A methionine sits among isoleucines on a helical face of the target, the EIIA component of the N,N'-diacetylchitobiose-specific phosphotransferase system. The binder is a nanobody, numbered sequentially along its chain. Every structure and verdict on binding here is computed, and none has been measured.

Target sequence: MDLEEQVMGIIINAGQSRSLCYEALRSAKAGDFSEADAKMHEAQHYAREAHLVQTQLIEADEGEGKTKMTLIMVHAQDHLMTSILAKELVTELIDLYRRH

Starting nanobody: EVQLVESGGGLVQTGGSLRLSCTASGSNSSFLTVGWYRQVPGTQYELVAGILFGSTKVYEDSVKGRFTISRDNAKNTLYLQMNSLKPEDTGMYYCAGLNSATGLVSWGQGTQVTVSS

Predicted complex (target, then binder):
């Protein structure tokens, strides 16, 4: 699998995780916590898929700079990190709505 | 809200051709990162072809030289020209794109491609 395929996979899987997090938050705001939890579980799947590709790139680099860093790689990492942050924040927001 | 709609699938013989279309509708949005995925039931989605950041074309190894991705920005439409089709190309083909205004991914409902022996 070449680098551009890996970048596409990271971006799309991270974006799908982010989309599901927003759907989960909307469900929690409407009081449907069962649906919110289901959407967050699904979001976790896509986040893990994107993270697996990142892990493969890190392992191939071996800490020696063997994996060249391009601008498209930087953008892919930004999408991954923002999706992880979104999932963490949405988890806390759902908990907040659940207690109210 | 942005909606992606695929068309152009169908039944074709080995060696034949199909052209898939994916049209984006809704608010004035830009899909700079967009592509085609396919799935055979019981398997994971696999990237077939994509456009990264508006210009860089990506092809999965098994389709290189046979498939061509292109887009018409005026029509908000992504195309996949599929030539020299093989039974292994059979599957449900989905269009997916990252909406640059929201950072969210949209998926179409899929169009079936069936390649007979």
């Amino acid at each position: 699998m070449d680098l551009e395929e890996q970048v596409m996979g990271i971006i799309i899987n991270a974006g799908q995780s982010r989309s599901l997090c927003y759907e989960a938050l909307r469900s929690a705001k409407a009081g449907d916590f069962s649906e919110a939890d289901a959407k967050m579980h699904e979001a976790q799947h896509y986040a893990r898929e994107a993270h697996l590709v990142q892990t493969q790139l890190i392992e191939a680099d071996e800490g020696e700079g063997k994996t060249k860093m391009t601008l498209i790689m930087v953008h892919a990492q930004d999408h991954l990190m923002t999706s992880i942050l979104a999932k963490e924040l949405v988890t806390e927001l759902i908990d907040l709505y659940r207690r109210h | 809200e942005v909606q992606l709609v695929e068309s152009g699938g169908g039944l074709v013989q080995t060696g034949g051709s199909l052209r898939l279309s994916c049209t984006a509708s809704g608010s004035n949005s830009s899909f700079l990162t967009v592509g085609w995925y396919r799935q055979v039931p019981g398997t994971q989605y696999e990237l077939v072809a994509g456009i990264l950041f508006g210009s860089t074309k990506v092809y999965e190894d098994s389709v290189k030289g046979r498939f061509t991705i292109s887009r018409d920005n005026a029509k908000n439409t992504l195309y996949l020209q599929m030539n020299s089709l093989k039974p292994e190309d059979t599957g449900m083909y989905y269009c997916a794109g990252l909406n640059s205004a929201t950072g969210l991914v949209s998926w179409g409902q899929g169009t079936q491609v069936t390649v007979s022996s």

Each mutant is built on and compared with the incumbent, the best design so far. Replacements are always in the binder.

What follows from valine in place of Thr56 and lysine in place of Leu104? Thr56, in CDR2, grazes target Glu4, while Leu104, in CDR3, lies against target Arg18, Ser19 and Tyr22. Predicted affinity is essentially unchanged, and the incumbent stays. Val56 still only grazes Glu4. Lys104 keeps just the Tyr22 contact and brings its positive charge near target Arg26, yet these apparent costs do not show in the outcome.

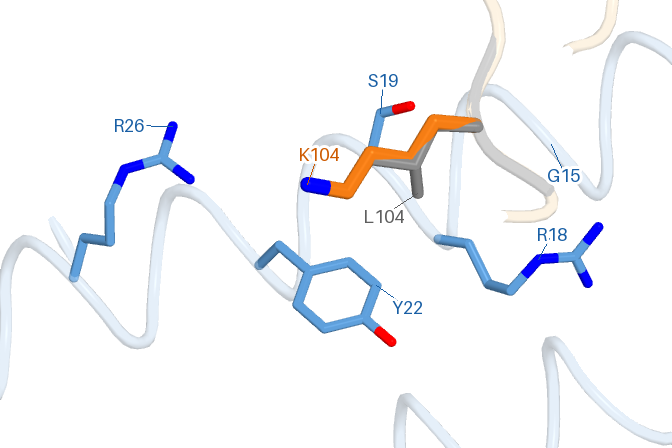
Lysine in place of Leu104 near target Arg18, Ser19, Tyr22 and Arg26, with the old side chain gray, the new one orange and target residues blue. These views use one predicted model apiece and draw its polar contacts as dashes; a bond that most other predictions lack is treated as absent in the text.

How does the binder fare with phenylalanine in place of Gly35 and tyrosine in place of Leu52? Gly35, in CDR1, brushes target Met8, and Leu52, in CDR2, meets target Glu4, Val7 and Met8. The pair is predicted to weaken binding severely. No reliable pose emerges. Two added rings may overcrowd Met8, though neither can be blamed separately.

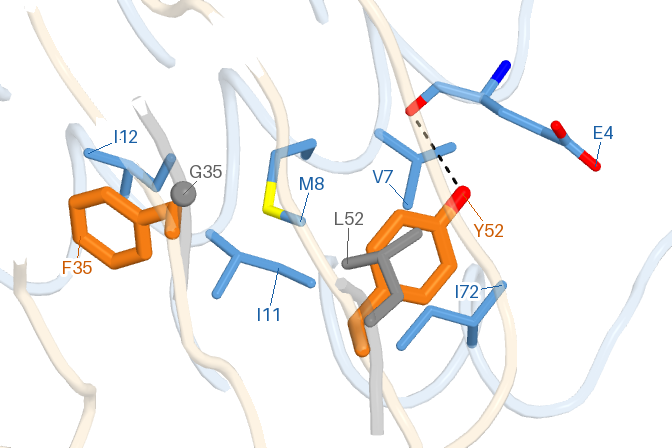
Tyrosine in place of Leu52 and phenylalanine in place of Gly35, with target Glu4, Val7 and Met8.

What about methionine in place of Thr33, a CDR1 residue resting on target Met8? This mutant is a far poorer predicted binder. The model cannot place it with confidence, which suggests that a long side chain lacks room here, even a flexible, hydrophobic one.

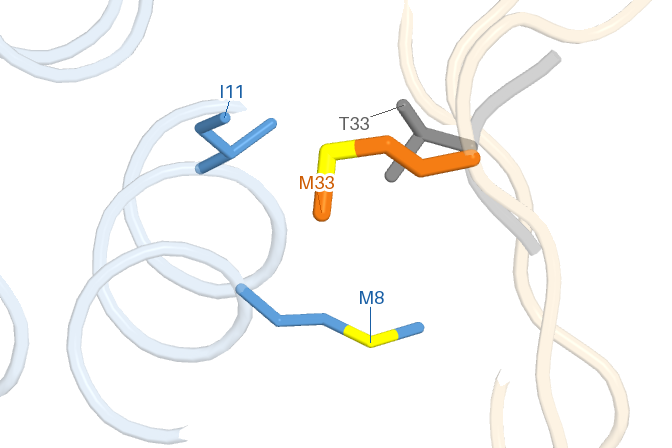
Methionine in place of Thr33, with target Met8 and Ile11.

What comes of lysine in place of Leu104 with glutamate in place of Val105? Leu104 covers target Arg18, Ser19 and Tyr22; Val105 contacts target Ile12 and Gly15 and has a backbone hydrogen bond to Ser19. The mutant comes out far behind in the prediction, with no dependable pose. Since Lys104 was tolerated earlier, suspicion falls on Glu105, whose charge would be pressed against a nonpolar patch.

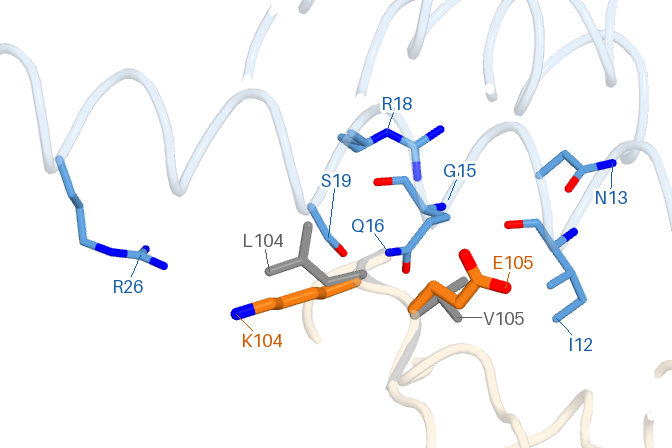
Glutamate in place of Val105 and lysine in place of Leu104, laid onto the earlier design's pose near target Ile12, Gly15, Ser19 and Arg26.

What does histidine do in place of Leu98, which reaches from CDR3 to target Ile11 and His79? It is predicted to strengthen binding, and this mutant becomes the incumbent. His98 keeps both partners, although the salt bridge from binder Lys64 to target Asp2 disappears. The contacts do not explain the gain, but a flat, partly polar ring may suit a spot between an aliphatic side chain and another histidine.

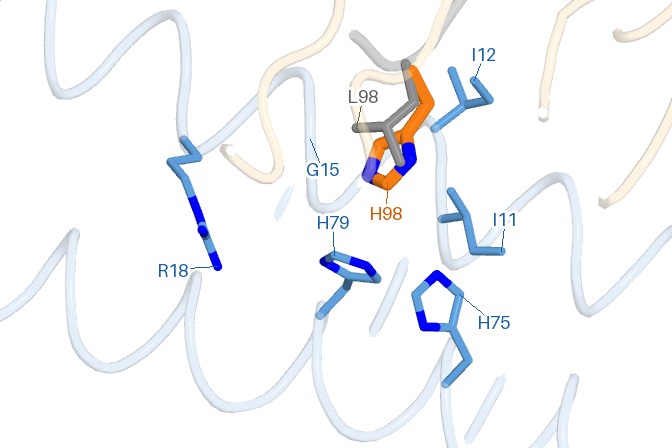
Histidine in place of Leu98, with target Ile11 and His79.

How do isoleucine in place of Thr56 and phenylalanine in place of Leu104 compare? Thr56 now rests on target Glu4, and Leu104 on target Arg18, Ser19 and Tyr22. Predicted affinity is higher, and both replacements carry forward. The partners stay the same. Larger nonpolar side chains probably cover them more fully, with a ring well suited to Tyr22, but the credit cannot be divided.

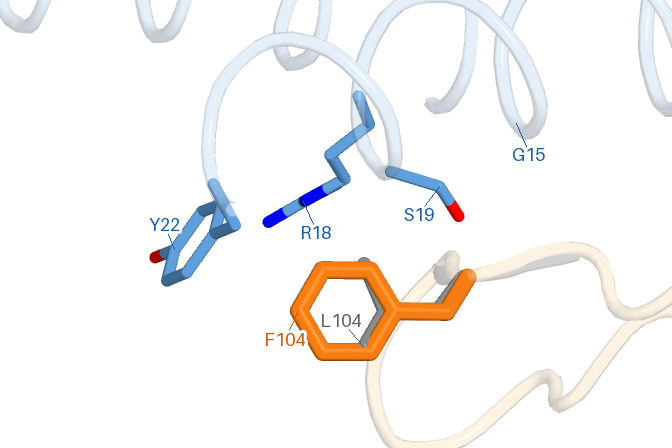
Phenylalanine in place of Leu104, with target Arg18, Ser19 and Tyr22.

What happens with valine in place of both Leu52 and Thr102? Leu52 spans target Glu4, Val7 and Met8, and Thr102, in CDR3, has a backbone hydrogen bond to target Arg18. The result is a poorer predicted binder. That bond survives, but Val52 reaches only Met8. Binder Phe53 also leaves target Ile11, while binder Ile56 picks up target Ile72. Lost reach at 52 is the likelier cause, though it is not isolated.

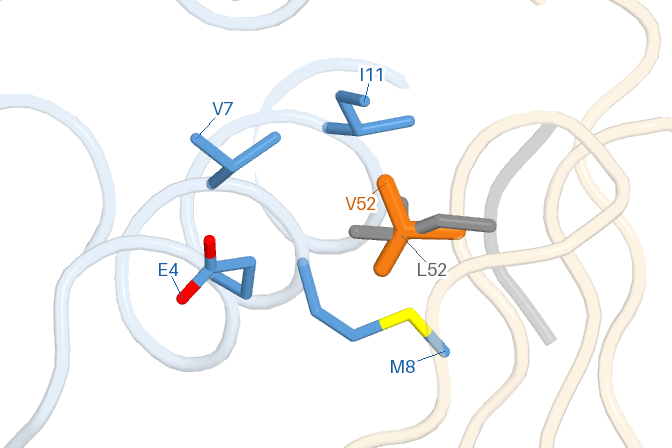
Valine in place of Leu52, with target Glu4, Val7 and Met8.

What is the effect of leucine in place of Phe53 and glutamate in place of Ser100? Phe53, in CDR2, sits against target Ile11, Ile72 and His75, whereas Ser100, in CDR3, hardly reaches target His79. Together they are predicted to improve binding, making a new incumbent. Leu53 retains the ring's partners, and Glu100 lies against His75 and hydrogen-bonds to both histidines. Binder Ile56 gains target Ile72 as binder Trp107 loses target Ile12. A carboxylate is a natural partner for histidines and plausibly helps, but Leu53 may contribute too.

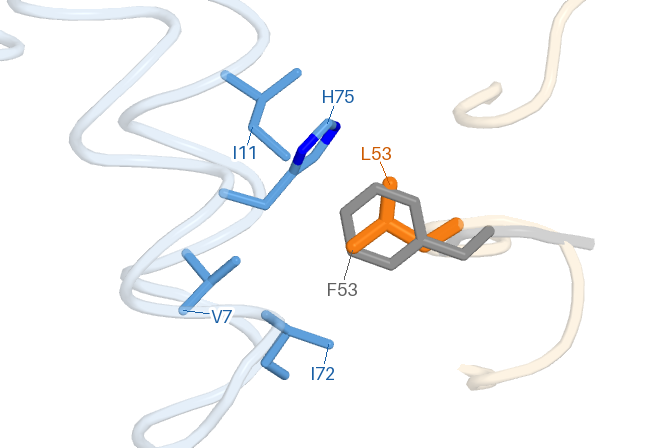
Leucine in place of Phe53, with target Ile11, Ile72 and His75.

Where do isoleucine in place of Thr33 and threonine in place of Val105 lead? Thr33 touches target Met8; Val105 lies along target Ile12, Gly15 and Gln16, with its backbone bond to Ser19. Predicted affinity is much lower. Thr105 adds hydrogen bonds to the target backbone and Ile33 reaches target Ile11, but binder Leu53 loses target Ile11 and His75, and binder Ile56 loses target Glu4. The bulkier Ile33 may be displacing CDR2.

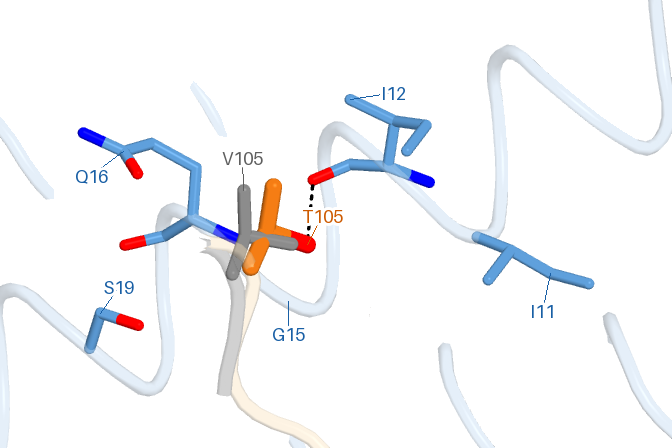
Threonine in place of Val105, with target Ile12, Gly15, Gln16 and Ser19.

How does valine behave in place of His98, which contacts target Ile11 and His79? It is predicted to impair binding greatly. Val98 keeps only Ile11. Binder Glu100 loses its bond to His79 and its packing against target His75, and binder Leu53 slips off Ile11. Valine seems too short to bridge this gap and support its neighbors.

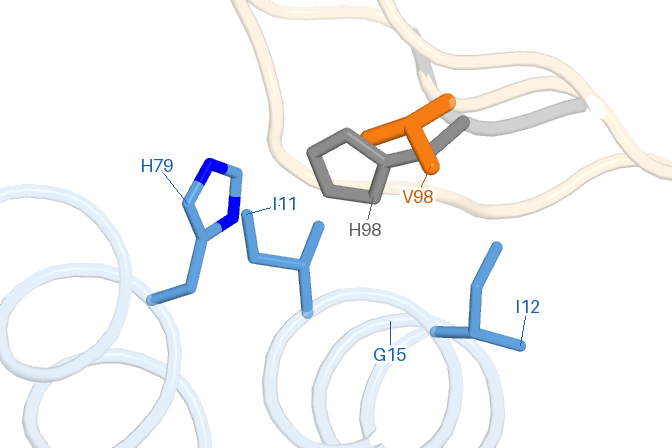
Valine in place of His98, with target Ile11 and His79.

What results from phenylalanine in place of Leu52 and glutamine in place of Leu53? Leu52 meets target Glu4, Val7 and Met8, and Leu53 meets target Ile11, Ile72 and His75. The prediction puts this mutant far behind. Phe52 spreads onto Ile11 and Ile72, Gln53 holds only Ile72, and binder Ile56 loses Ile72. The ring may take its neighbors' space, or the polar amide may suit this hydrophobic patch badly.

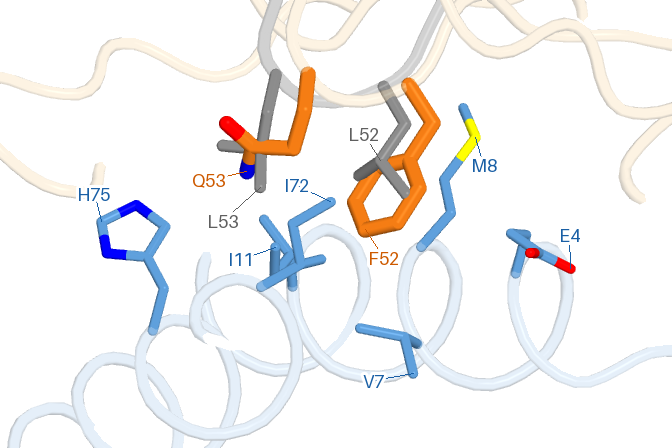
Phenylalanine in place of Leu52 and glutamine in place of Leu53, with target Met8, Ile11, Ile72 and His75.

What of arginine in place of Tyr59 and asparagine in place of Val105? Tyr59, in CDR2, skims target Glu5, and Val105 covers target Ile12, Gly15 and Gln16. These replacements are predicted to weaken binding. Arg59 remains marginal, forming no salt bridge. Asn105 hydrogen-bonds to Gln16 and the Ile12 backbone but stops packing against either residue. Binder Tyr37 also leaves Ile12, and binder Thr102 loses its bond to target Arg18. The new polar bonds probably fail to repay the lost nonpolar cover.

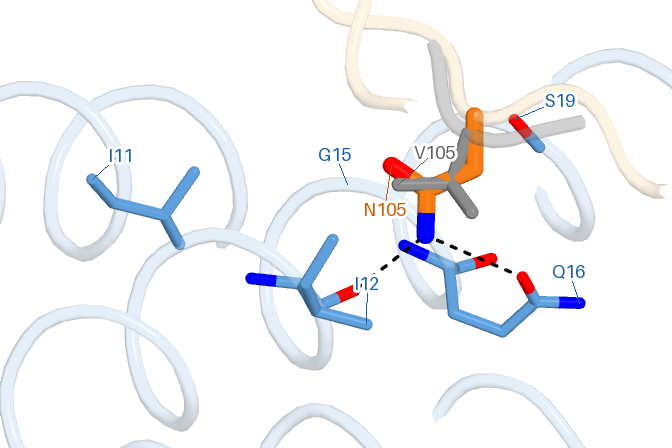
Asparagine in place of Val105, with target Ile12, Gly15 and Gln16.

What do leucine in place of Gly35 and threonine in place of Val58 bring? Gly35 only brushes target Met8, while Val58, in CDR2, rests on target Glu4 and Glu5. They make a much poorer predicted binder. Leu35 presses on Met8 and target Ile12, and Thr58 makes only glancing contact with Glu5 and Met8. Filling the space at 35 may prop the surfaces apart, although the hydroxyl at 58 could also be responsible.

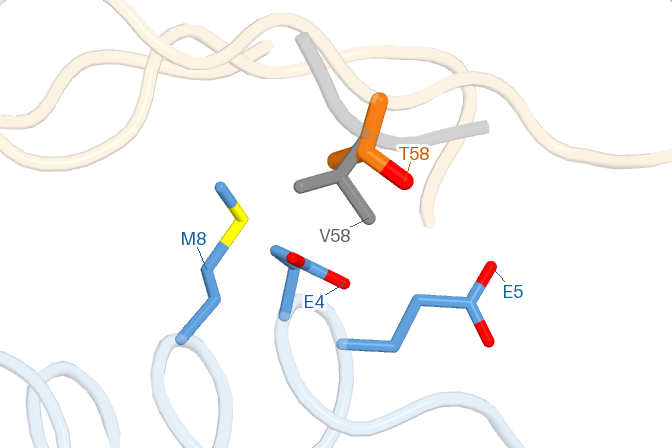
Threonine in place of Val58, with target Glu4, Glu5 and Met8.

What follows from tryptophan in place of His98 and aspartate in place of Thr102? His98 lies between target Ile11 and His79, and Thr102 has its backbone bond to target Arg18. Predicted affinity is far lower. Trp98 keeps both partners, but Asp102 makes no lasting contact. Binder Leu53 and Ile56 lose target Ile11 and Ile72 respectively, and binder Glu100 loses its bond to target His75. An oversized ring, a disturbed loop or both could account for this.

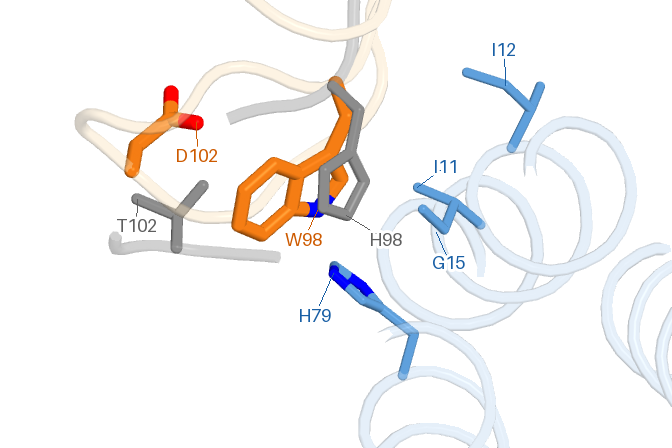
Tryptophan in place of His98 and aspartate in place of Thr102, with target Ile11 and His79.

What does isoleucine do on its own in place of Thr33, the neighbor of target Met8? It is predicted to impair binding severely. Again Ile33 gains target Ile11, binder Leu53 loses target Ile11 and His75, and binder Ile56 loses target Glu4. This replacement is thus enough to reproduce the earlier setback, apparently through crowding, and the effect of Thr105 remains unknown.

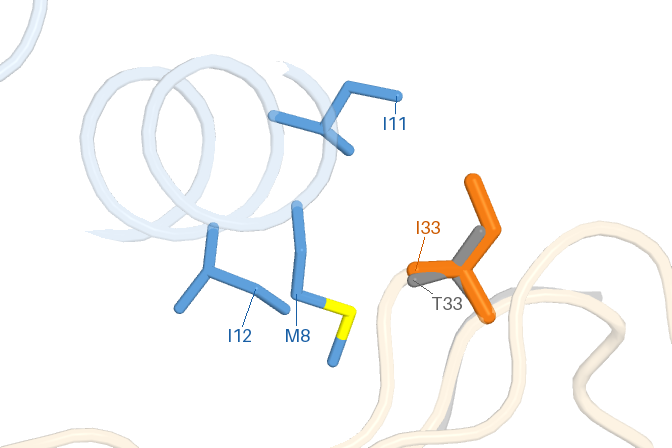
Isoleucine in place of Thr33, with target Met8, Ile11 and Ile12.

How about tyrosine in place of Thr33 and glutamate in place of Gly103? Thr33 rests on target Met8, and Gly103, in CDR3, grazes target Gly15 and Arg18. The mutant comes out well behind in the prediction, a large loss with no trustworthy pose. That fits the other enlargements at 33, though giving Gly103 a charged side chain may also interfere.

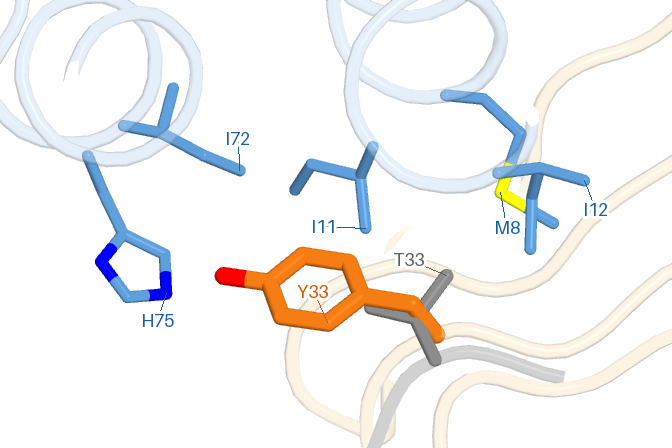
Tyrosine in place of Thr33, with target Met8, Ile11 and Ile12.

What happens when leucine returns in place of His98, beside target Ile11 and His79? Predicted affinity is lower. Leu98 contacts both, and binder Lys64 regains its salt bridge to target Asp2, but binder Leu53 loses Ile11. The backbone bond to target Arg18 shifts from binder Thr102 to Gly103. Histidine is preferred in both backgrounds, perhaps because its shape seats the surrounding loops better.

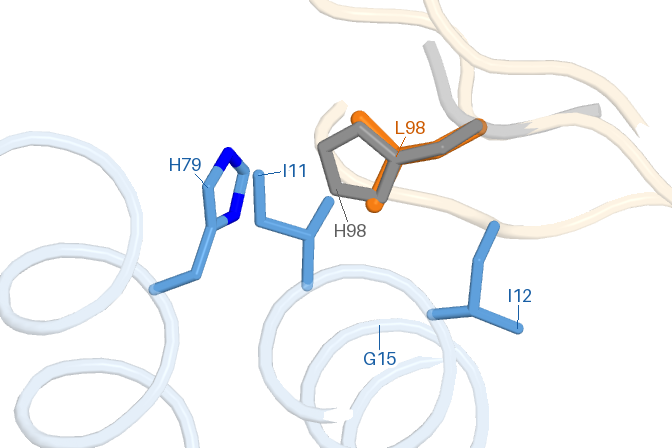
Leucine in place of His98, with target Ile11 and His79.

The best design overall carries Leu53, Ile56, His98, Glu100 and Phe104. It is a far better predicted binder than the starting nanobody, and its interface is modelled with confidence.

Final nanobody: EVQLVESGGGLVQTGGSLRLSCTASGSNSSFLTVGWYRQVPGTQYELVAGILLGSIKVYEDSVKGRFTISRDNAKNTLYLQMNSLKPEDTGMYYCAGHNEATGFVSWGQGTQVTVSS

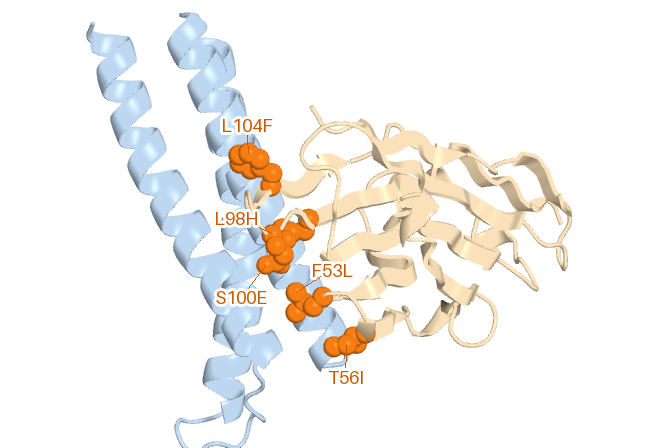
The final complex, with the target pale blue, the binder pale orange and side chains that differ from the start as orange spheres.

The predictions favor closely fitted nonpolar side chains over the target's Met8, Ile11, Ile12 and Ile72: leucines at binder positions 52 and 53, isoleucine at 56, and valines at 58 and 105. Beside Met8, they favor keeping binder Thr33 and Gly35 small. At the target's His75 and His79, they favor histidine at binder position 98 with glutamate at 100, and against target Arg18, Ser19 and Tyr22, phenylalanine at 104. Apart from Thr33 and His98, these preferences rest on paired replacements.

The changes to avoid, by the same predictions, are added bulk around Met8, a shorter or aromatic residue at 52, an aliphatic one at 98, and probably charge or an amide at 105. An extra contact is a poor guide on this target when it costs a neighboring residue its own.